# Mutating a minibinder against a head-tail adaptor protein

The starting design was an 81-residue minibinder directed at a head-tail adaptor protein, or possibly one domain of it. All structures and binding effects here were computed, and none is an experimental finding.

Target: MNPGDLTQRITLQRYAETADGIGGTVAAWSNLATDPSVWAAVKAKGGRESQIEGRTAATFVVVFTIYNRTDLTELDRILWDGVAYNIRGILRRGGASLMLDIEAERGVTQ

Starting binder: GPYPGPYIVNAEEDEENNIVYIRIKSKDKKPLPEDHLKGLIEAIKHKKEEGYKVIVEATVPEQIKKALKEKGLDIKVKPLN

Folding the sequences together gives this model.
């Protein structure tokens, strides 16, 4: 990977529950505290379909490549071009590489 | 801002000596855009935290030296021809 090919802008987000002021909580996605918007290379992997309880479920899988960081988890999500992608896995390439690969998916309307 | 595109980062490992060489080549010797530089410097910091000796070679070495110093990182930076 040529790091100069990081041409897409993405935002890293984390889920948190906060008090709603009336005894309950409101779940909200918010940007990571540190450098939430970063450059990425994006590679579409395509659609995936499965059958769950008699329904067809479909997702679309994308791999995002960014400069390495240690504060991202599989519970976080990626906002790219206004669309949220749920992180499925995070792979550090190892060796001399400075890159982090993030496999993420979004739902697909049938 | 405009696509920052005209730079290349190569990394090479010397496994025998536990050294990572990081070579940062910018087009026309222009400084890297700050938002690309920020991510790159953090990635270099993490490589050092993995236990490697890190040596940086850059076409604009003064920019890289300054950014590393601001992060408190004692990393050697040489010119890249």
């Amino acid at each position: 990977m040529n790091p100069g090919d990081l041409t897409q802008r993405i935002t890293l987000q984390r889920y948190a529950e906060t008090a709603d002021g009336i005894g309950g909580t409101v779940a909200a996605w918010s940007n990571l505290a540190t450098d939430p918007s970063v450059w990425a290379a994006v590679k579409a992997k395509g659609g995936r379909e499965s059958q769950i309880e008699g329904r067809t479920a479909a997702t679309f899988v994308v791999v995002f490549t960014i400069y390495n960081r240690t504060d991202l988890t599989e519970l976080d999500r990626i906002l790219w071009d206004g669309v949220a992608y749920n992180i499925r896995g995070i792979l550090r390439r190892g060796g001399a590489s400075l890159m982090l690969d993030i496999e993420a998916e979004r739902g697909v309307t049938q | 801002g405009p696509y920052p595109g005209p730079y290349i980062v190569n990394a090479e490992e010397d496994e025998e000596n536990n050294i990572v060489y990081i070579r940062i080549k910018s087009k026309d010797k222009k400084p890297l855009p700050e938002d690309h530089l920020k991510g790159l410097i953090e990635a270099i910091k993490h490589k050092k935290e993995e236990g490697y000796k890190v040596i940086v070679e850059a076409t604009v070495p003064e920019q890289i030296k300054k950014a590393l110093k601001e992060k408190g990182l004692d990393i050697k930076v040489k010119p890249l021809n």

The binder's first helix lay across the target, with Asp35 and His36 on target Trp39, Leu40 and Ala43 on target Tyr67, and His46 on target Thr70. Its first two strands reached target Pro3, Ala96 and Leu98. Each mutant was built on, and compared with, the best design so far, called the incumbent. Mutations always refer to binder residues.

## Asn10 to Phe

Asn10, in the first strand, had no steady target contact. With Phe there, predicted affinity toward the target fell. The ring only grazed target Met1, and although binder Val9 also gained contact with Met1, the new hydrophobic surface probably stayed mostly exposed.

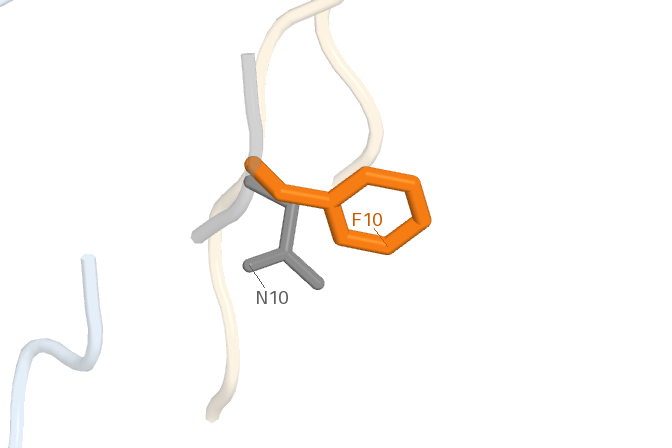
Asn10 to Phe, with the old side chain gray and the new one orange; target residues, blue in these close-ups, are too distant to appear here. Throughout, dashed lines are the polar contacts of just the one model drawn; the text goes by what most predictions agree on, which may be fewer bonds.

## His36 to Phe

His36, in the first helix, packed on target Trp39 and hydrogen-bonded to it. Predicted affinity was greatly diminished, and no reliable pose emerged. Phe is larger and lacks the ring nitrogens, so size or lost polarity could have been responsible.

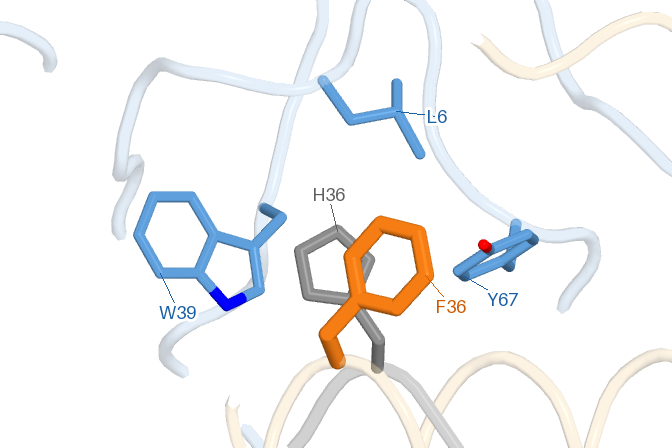
His36 to Phe, with target Leu6, Trp39 and Tyr67.

## Pro2 to Asn, Gly5 to Leu and His36 to Tyr

Pro2 and Gly5, in the N-terminal loop, had no steady target contact, while His36 sat on target Trp39. If these mutations were made together, binding would probably be compromised. Asn2 stayed clear and Leu5 brushed target Leu6. Tyr36 packed on target Leu6, Trp39 and Tyr67, hydrogen-bonding to Tyr67 instead of Trp39. This mutant alone could not assign blame.

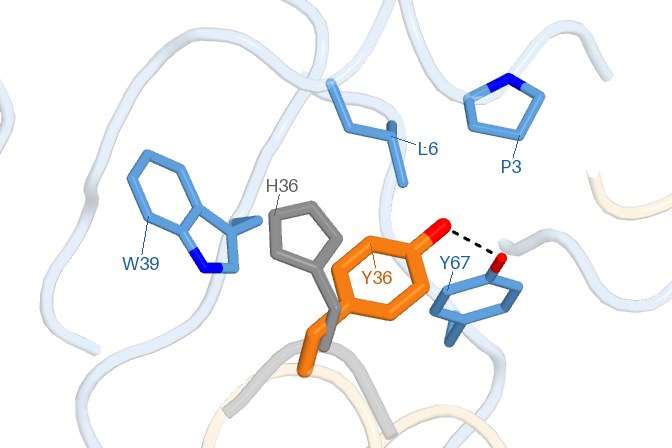
His36 to Tyr, with target Pro3, Leu6, Trp39 and Tyr67.

## Leu40 to Ile

Leu40, in the first helix, packed on target Tyr67. When Ile was introduced, the modelled complex was much weaker, with no dependable pose. Ile branches at the beta carbon, which suits helices less and may have crowded this contact.

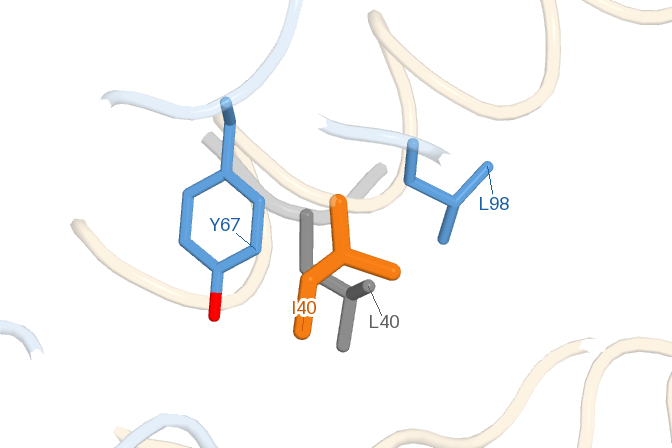
Leu40 to Ile, with target Tyr67 and Leu98.

## Tyr7 to Val

Tyr7, in the first strand, hydrogen-bonded to target Tyr67. As a result of the mutation, predicted affinity decreased. Val7, short and without a hydroxyl, only skimmed target Gly4. Binder His36 also left target Trp39 for Tyr67, suggesting that Tyr7 had helped organize its neighbors.

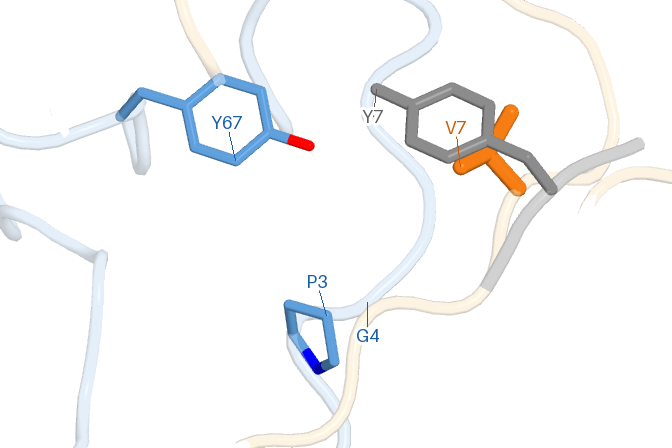
Tyr7 to Val, with target Pro3, Gly4 and Tyr67.

## Gly5 to Leu

Gly5 had no lasting contact with the target. When Leu alone was introduced, predicted binding improved, and this mutant became the incumbent. Leu5 packed on target Gly4 and formed a backbone-to-backbone hydrogen bond with it. Replacing flexible glycine plausibly steadied the loop in a position to pair.

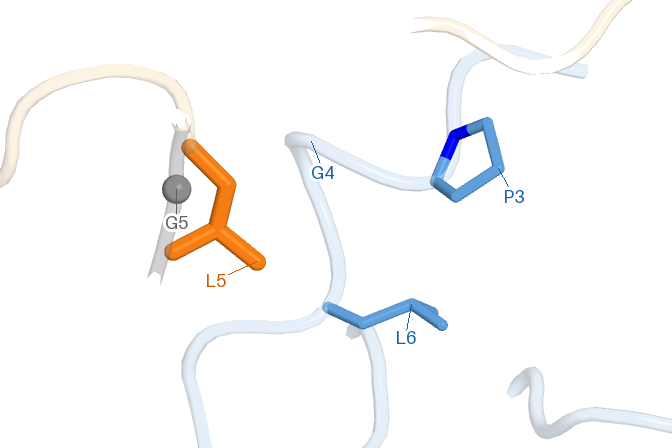
Gly5 to Leu, with target Pro3, Gly4 and Leu6.

## Tyr7 to Trp, Glu13 to Ile and His46 to Trp

Tyr7 touched target Pro3 and Tyr67, Glu13 in the same strand touched target Gly95, and His46 touched target Thr70. Together, the mutations cost a great deal of predicted affinity and left no trustworthy pose. Losing the Tyr7 hydroxyl may have contributed, but the effects could not be separated.

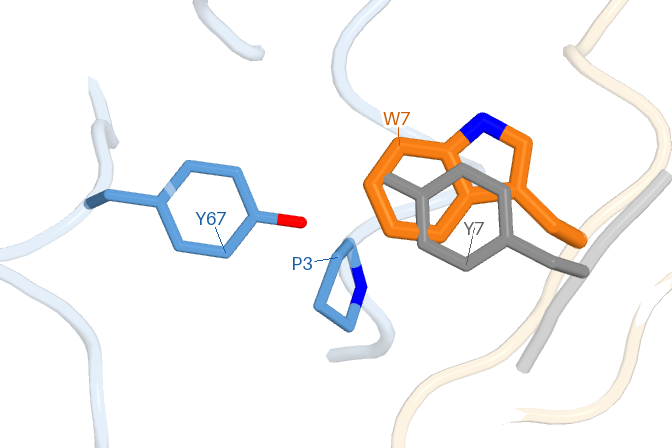
Tyr7 to Trp, with target Pro3 and Tyr67.

## Glu13 to Tyr, Asp35 to Leu and His36 to Leu

Glu13 rested on target Gly95. Binder Asp35 and His36 both packed on target Trp39, with Asp35 also hydrogen-bonding to it. Predicted affinity was sharply diminished versus the incumbent, and the pose was uncertain. Stripping polar groups from around Trp39 was one possible cause.

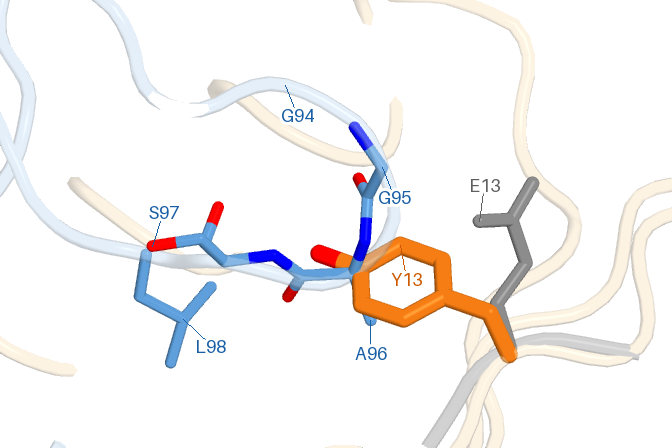
Glu13 to Tyr, overlaid on the earlier design's pose, with target Gly94 through Leu98.

## His46 to Leu

His46, late in the first helix, packed on target Thr70. If Leu replaced it, binding would probably be improved, so the mutation was carried forward. Leu46 lay against target Asn68, Arg69 and Thr70. Even polar residues offer carbon surfaces, and helix-friendly Leu seemed to fit these better.

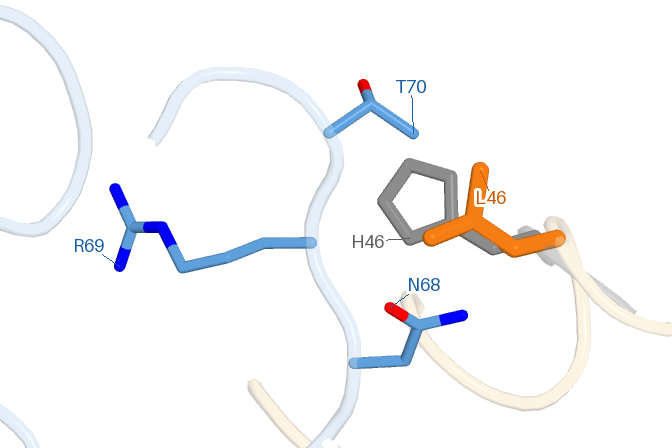
His46 to Leu, with target Asn68, Arg69 and Thr70.

## His36 to Tyr

His36 packed against target Trp39 and hydrogen-bonded to it. When Tyr alone was introduced, the predicted complex was weaker. Tyr36 packed on target Leu6, Trp39 and Tyr67 and hydrogen-bonded to Tyr67, while binder Tyr7 lost target Pro3 and Tyr67. The larger ring apparently competed with Tyr7.

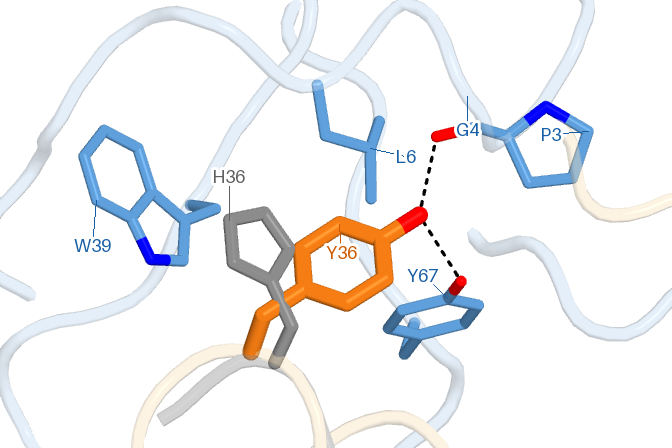
His36 to Tyr, with target Pro3, Gly4, Leu6, Trp39 and Tyr67.

## Ala11 to Val, His36 to Tyr and Gly39 to His

Ala11, in the first strand, touched target Ala96, His36 touched target Trp39, and helical Gly39 grazed target Tyr67. With these mutations, predicted affinity decreased steeply. Val11 shifted to target Leu98, His39 met target Asp35, Val38 and Tyr67, and Tyr36 bonded to target Tyr67 and the Pro3 backbone. Binder Tyr7 again lost its partners, and binder Asp35 stopped packing on target Trp39, perhaps through crowding.

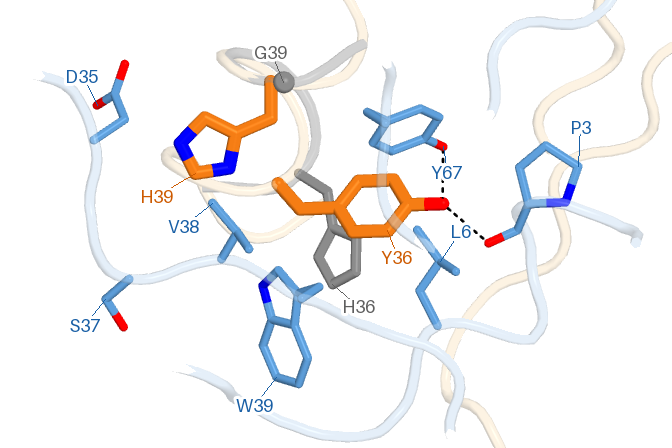
His36 to Tyr and Gly39 to His, with target residues including Asp35, Val38, Trp39 and Tyr67.

## Gly39 to His

Gly39 made only glancing contact with target Tyr67. When His was introduced into the incumbent, predicted binding declined. His39 packed on target Val38 and Tyr67, but binder Asp35 lost its packing on target Trp39. The ring may have disturbed this neighbor without adding a compensating polar bond.

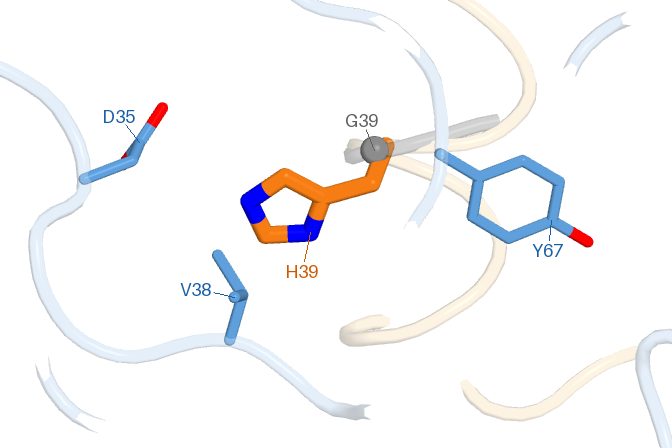
Gly39 to His, with target Asp35, Val38 and Tyr67.

## Ile8 to Lys, Glu15 to Leu and Gly39 to Glu

Ile8, in the first strand, brushed target Asn2, Glu15 sat in a loop without steady contact, and Gly39 grazed target Tyr67. Predicted affinity toward the target rose, and all three mutations entered the incumbent.

Lys8 packed on target Asn2, while Leu15 stayed clear. Glu39 packed on target Val38 and Tyr67, hydrogen-bonded to the target Trp39 backbone, and took over the salt bridge to target Arg9 from binder Asp35. A flexible acid plausibly suited this spot better than His, though no mutant isolated its contribution.

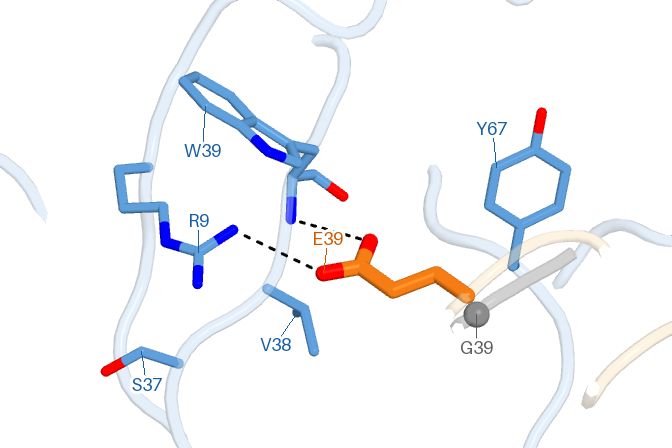
Gly39 to Glu, with target Arg9, Ser37, Val38, Trp39 and Tyr67.

## His36 to Tyr alongside Glu39

His36 now packed on target Leu6 and Trp39. With Tyr, predicted affinity was far below the incumbent's. Tyr36 kept that packing and hydrogen-bonded to target Tyr67, while binder Tyr7 once more lost target Pro3 and Tyr67. Binder Asp35 regained target Arg9, but that apparently could not offset the displacement.

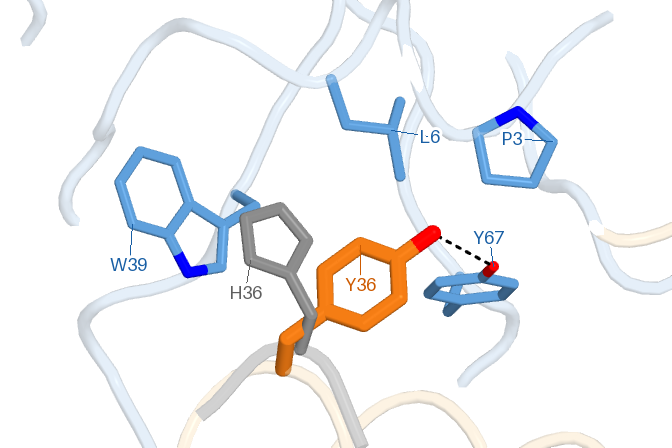
His36 to Tyr, with target Pro3, Leu6, Trp39 and Tyr67.

## Leu40 to Met

Leu40 still rested on target Tyr67. If Met replaced it, binding would probably be about the same, and the incumbent stayed. Met40 kept the contact, and binder Ile44 reached target Leu98. Like Leu, Met has no beta branch, which may explain why it was tolerated where Ile was not.

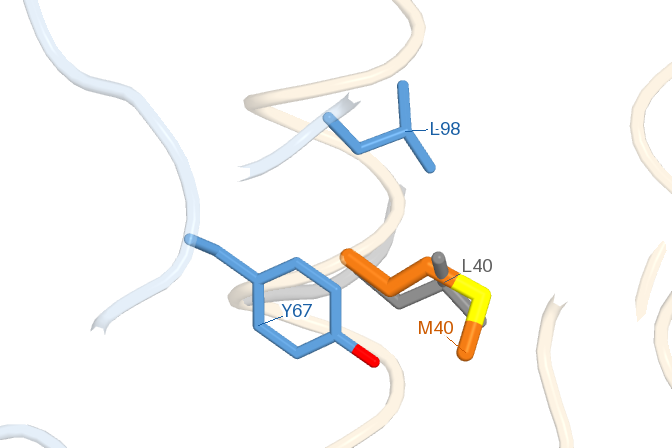
Leu40 to Met, with target Tyr67 and Leu98.

## Lys71 to Leu

Lys71, in the second helix, had no steady target contact. When Leu was introduced, the modelled complex was scarcely different, and the mutation was not kept. Leu71 likewise lay away from the interface.

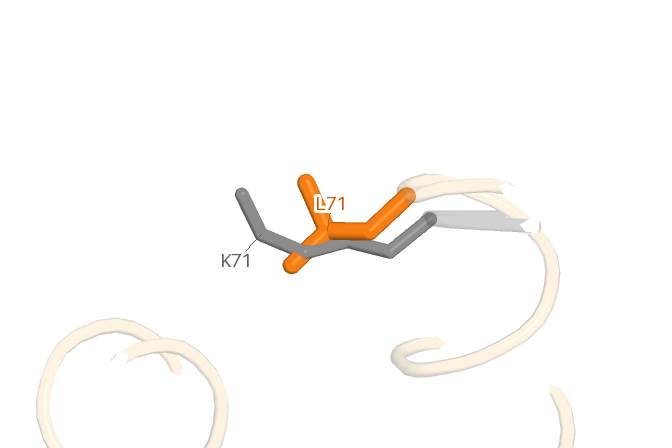
Lys71 to Leu, with no target residue near enough to draw.

## Tyr3 to His

Tyr3, in the N-terminal loop, by now only skimmed target Thr7. With His there, predicted affinity roughly held, and the incumbent remained. His3 made the same faint contact, so little seemed to depend on which ring sat there.

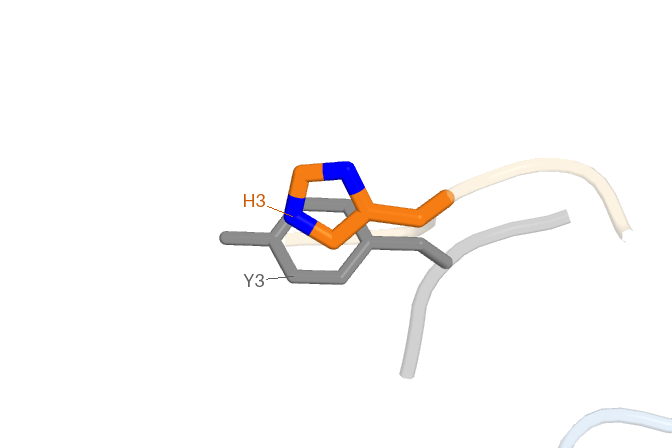
Tyr3 to His, with no target residue close enough to show.

## Pro2 to Asn, Ala11 to Val and Val20 to Ile

Pro2 had no steady contact, while Ala11 and second-strand Val20 packed on target Ala96. When these mutations were introduced, predicted binding declined. Asn2 stayed clear, Val11 and Ile20 both touched target Ala96, and Val11 reached target Leu98, which binder Lys47 lost. Added bulk may have crowded this loop, though no mutation was tested alone.

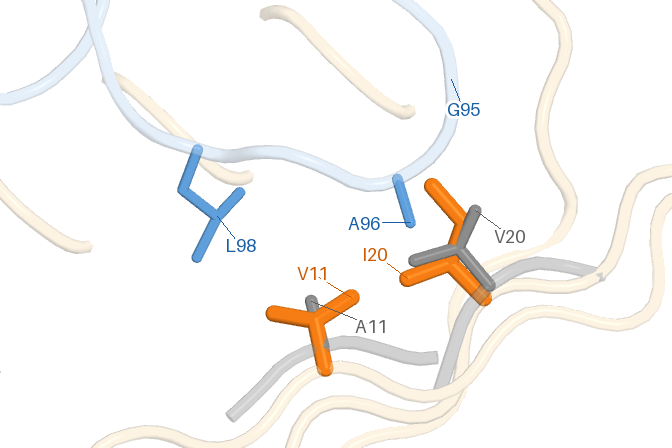
Ala11 to Val and Val20 to Ile, with target Gly95, Ala96 and Leu98.

## The final design

The best design carried Gly5 to Leu, Ile8 to Lys, Glu15 to Leu, Gly39 to Glu and His46 to Leu. It was predicted to bind far better than the start, with a confidently modelled interface.

Final binder: GPYPLPYKVNAEEDLENNIVYIRIKSKDKKPLPEDHLKELIEAIKLKKEEGYKVIVEATVPEQIKKALKEKGLDIKVKPLN

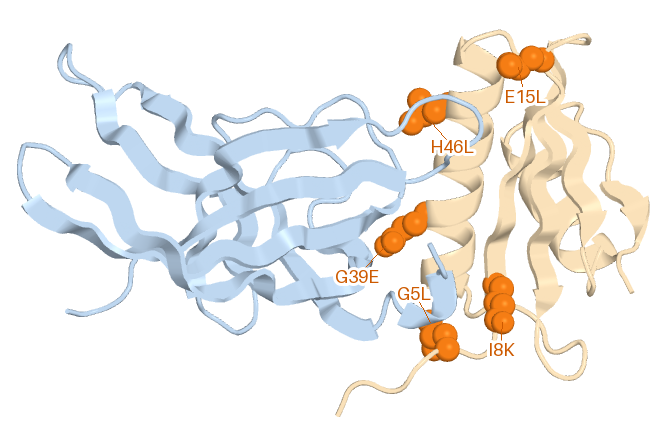
The final complex, with the target pale blue, the binder pale orange and side chains that differ from the start as orange spheres.

## What this target wants from a binder

The predictions favored an interface centered on target Trp39 and Tyr67, held by binder Asp35, His36, Tyr7 and a hydrophobic residue without a beta branch, Leu or Met, at 40. They also favored Leu5 against target Gly4 and Leu46 along target Asn68 to Thr70. Less certainly, they supported Glu39 facing target Arg9, and keeping the small Ala11 and Val20 beside the target's Gly95 to Leu98 loop, where binder Lys47 bonded to the backbone.

They disfavored Phe or Tyr at binder position 36, Ile at 40, Val at 7, His at 39 and Phe at 10. New contacts tended not to help when they displaced binder Tyr7 from target Tyr67 or loosened the packing on target Trp39.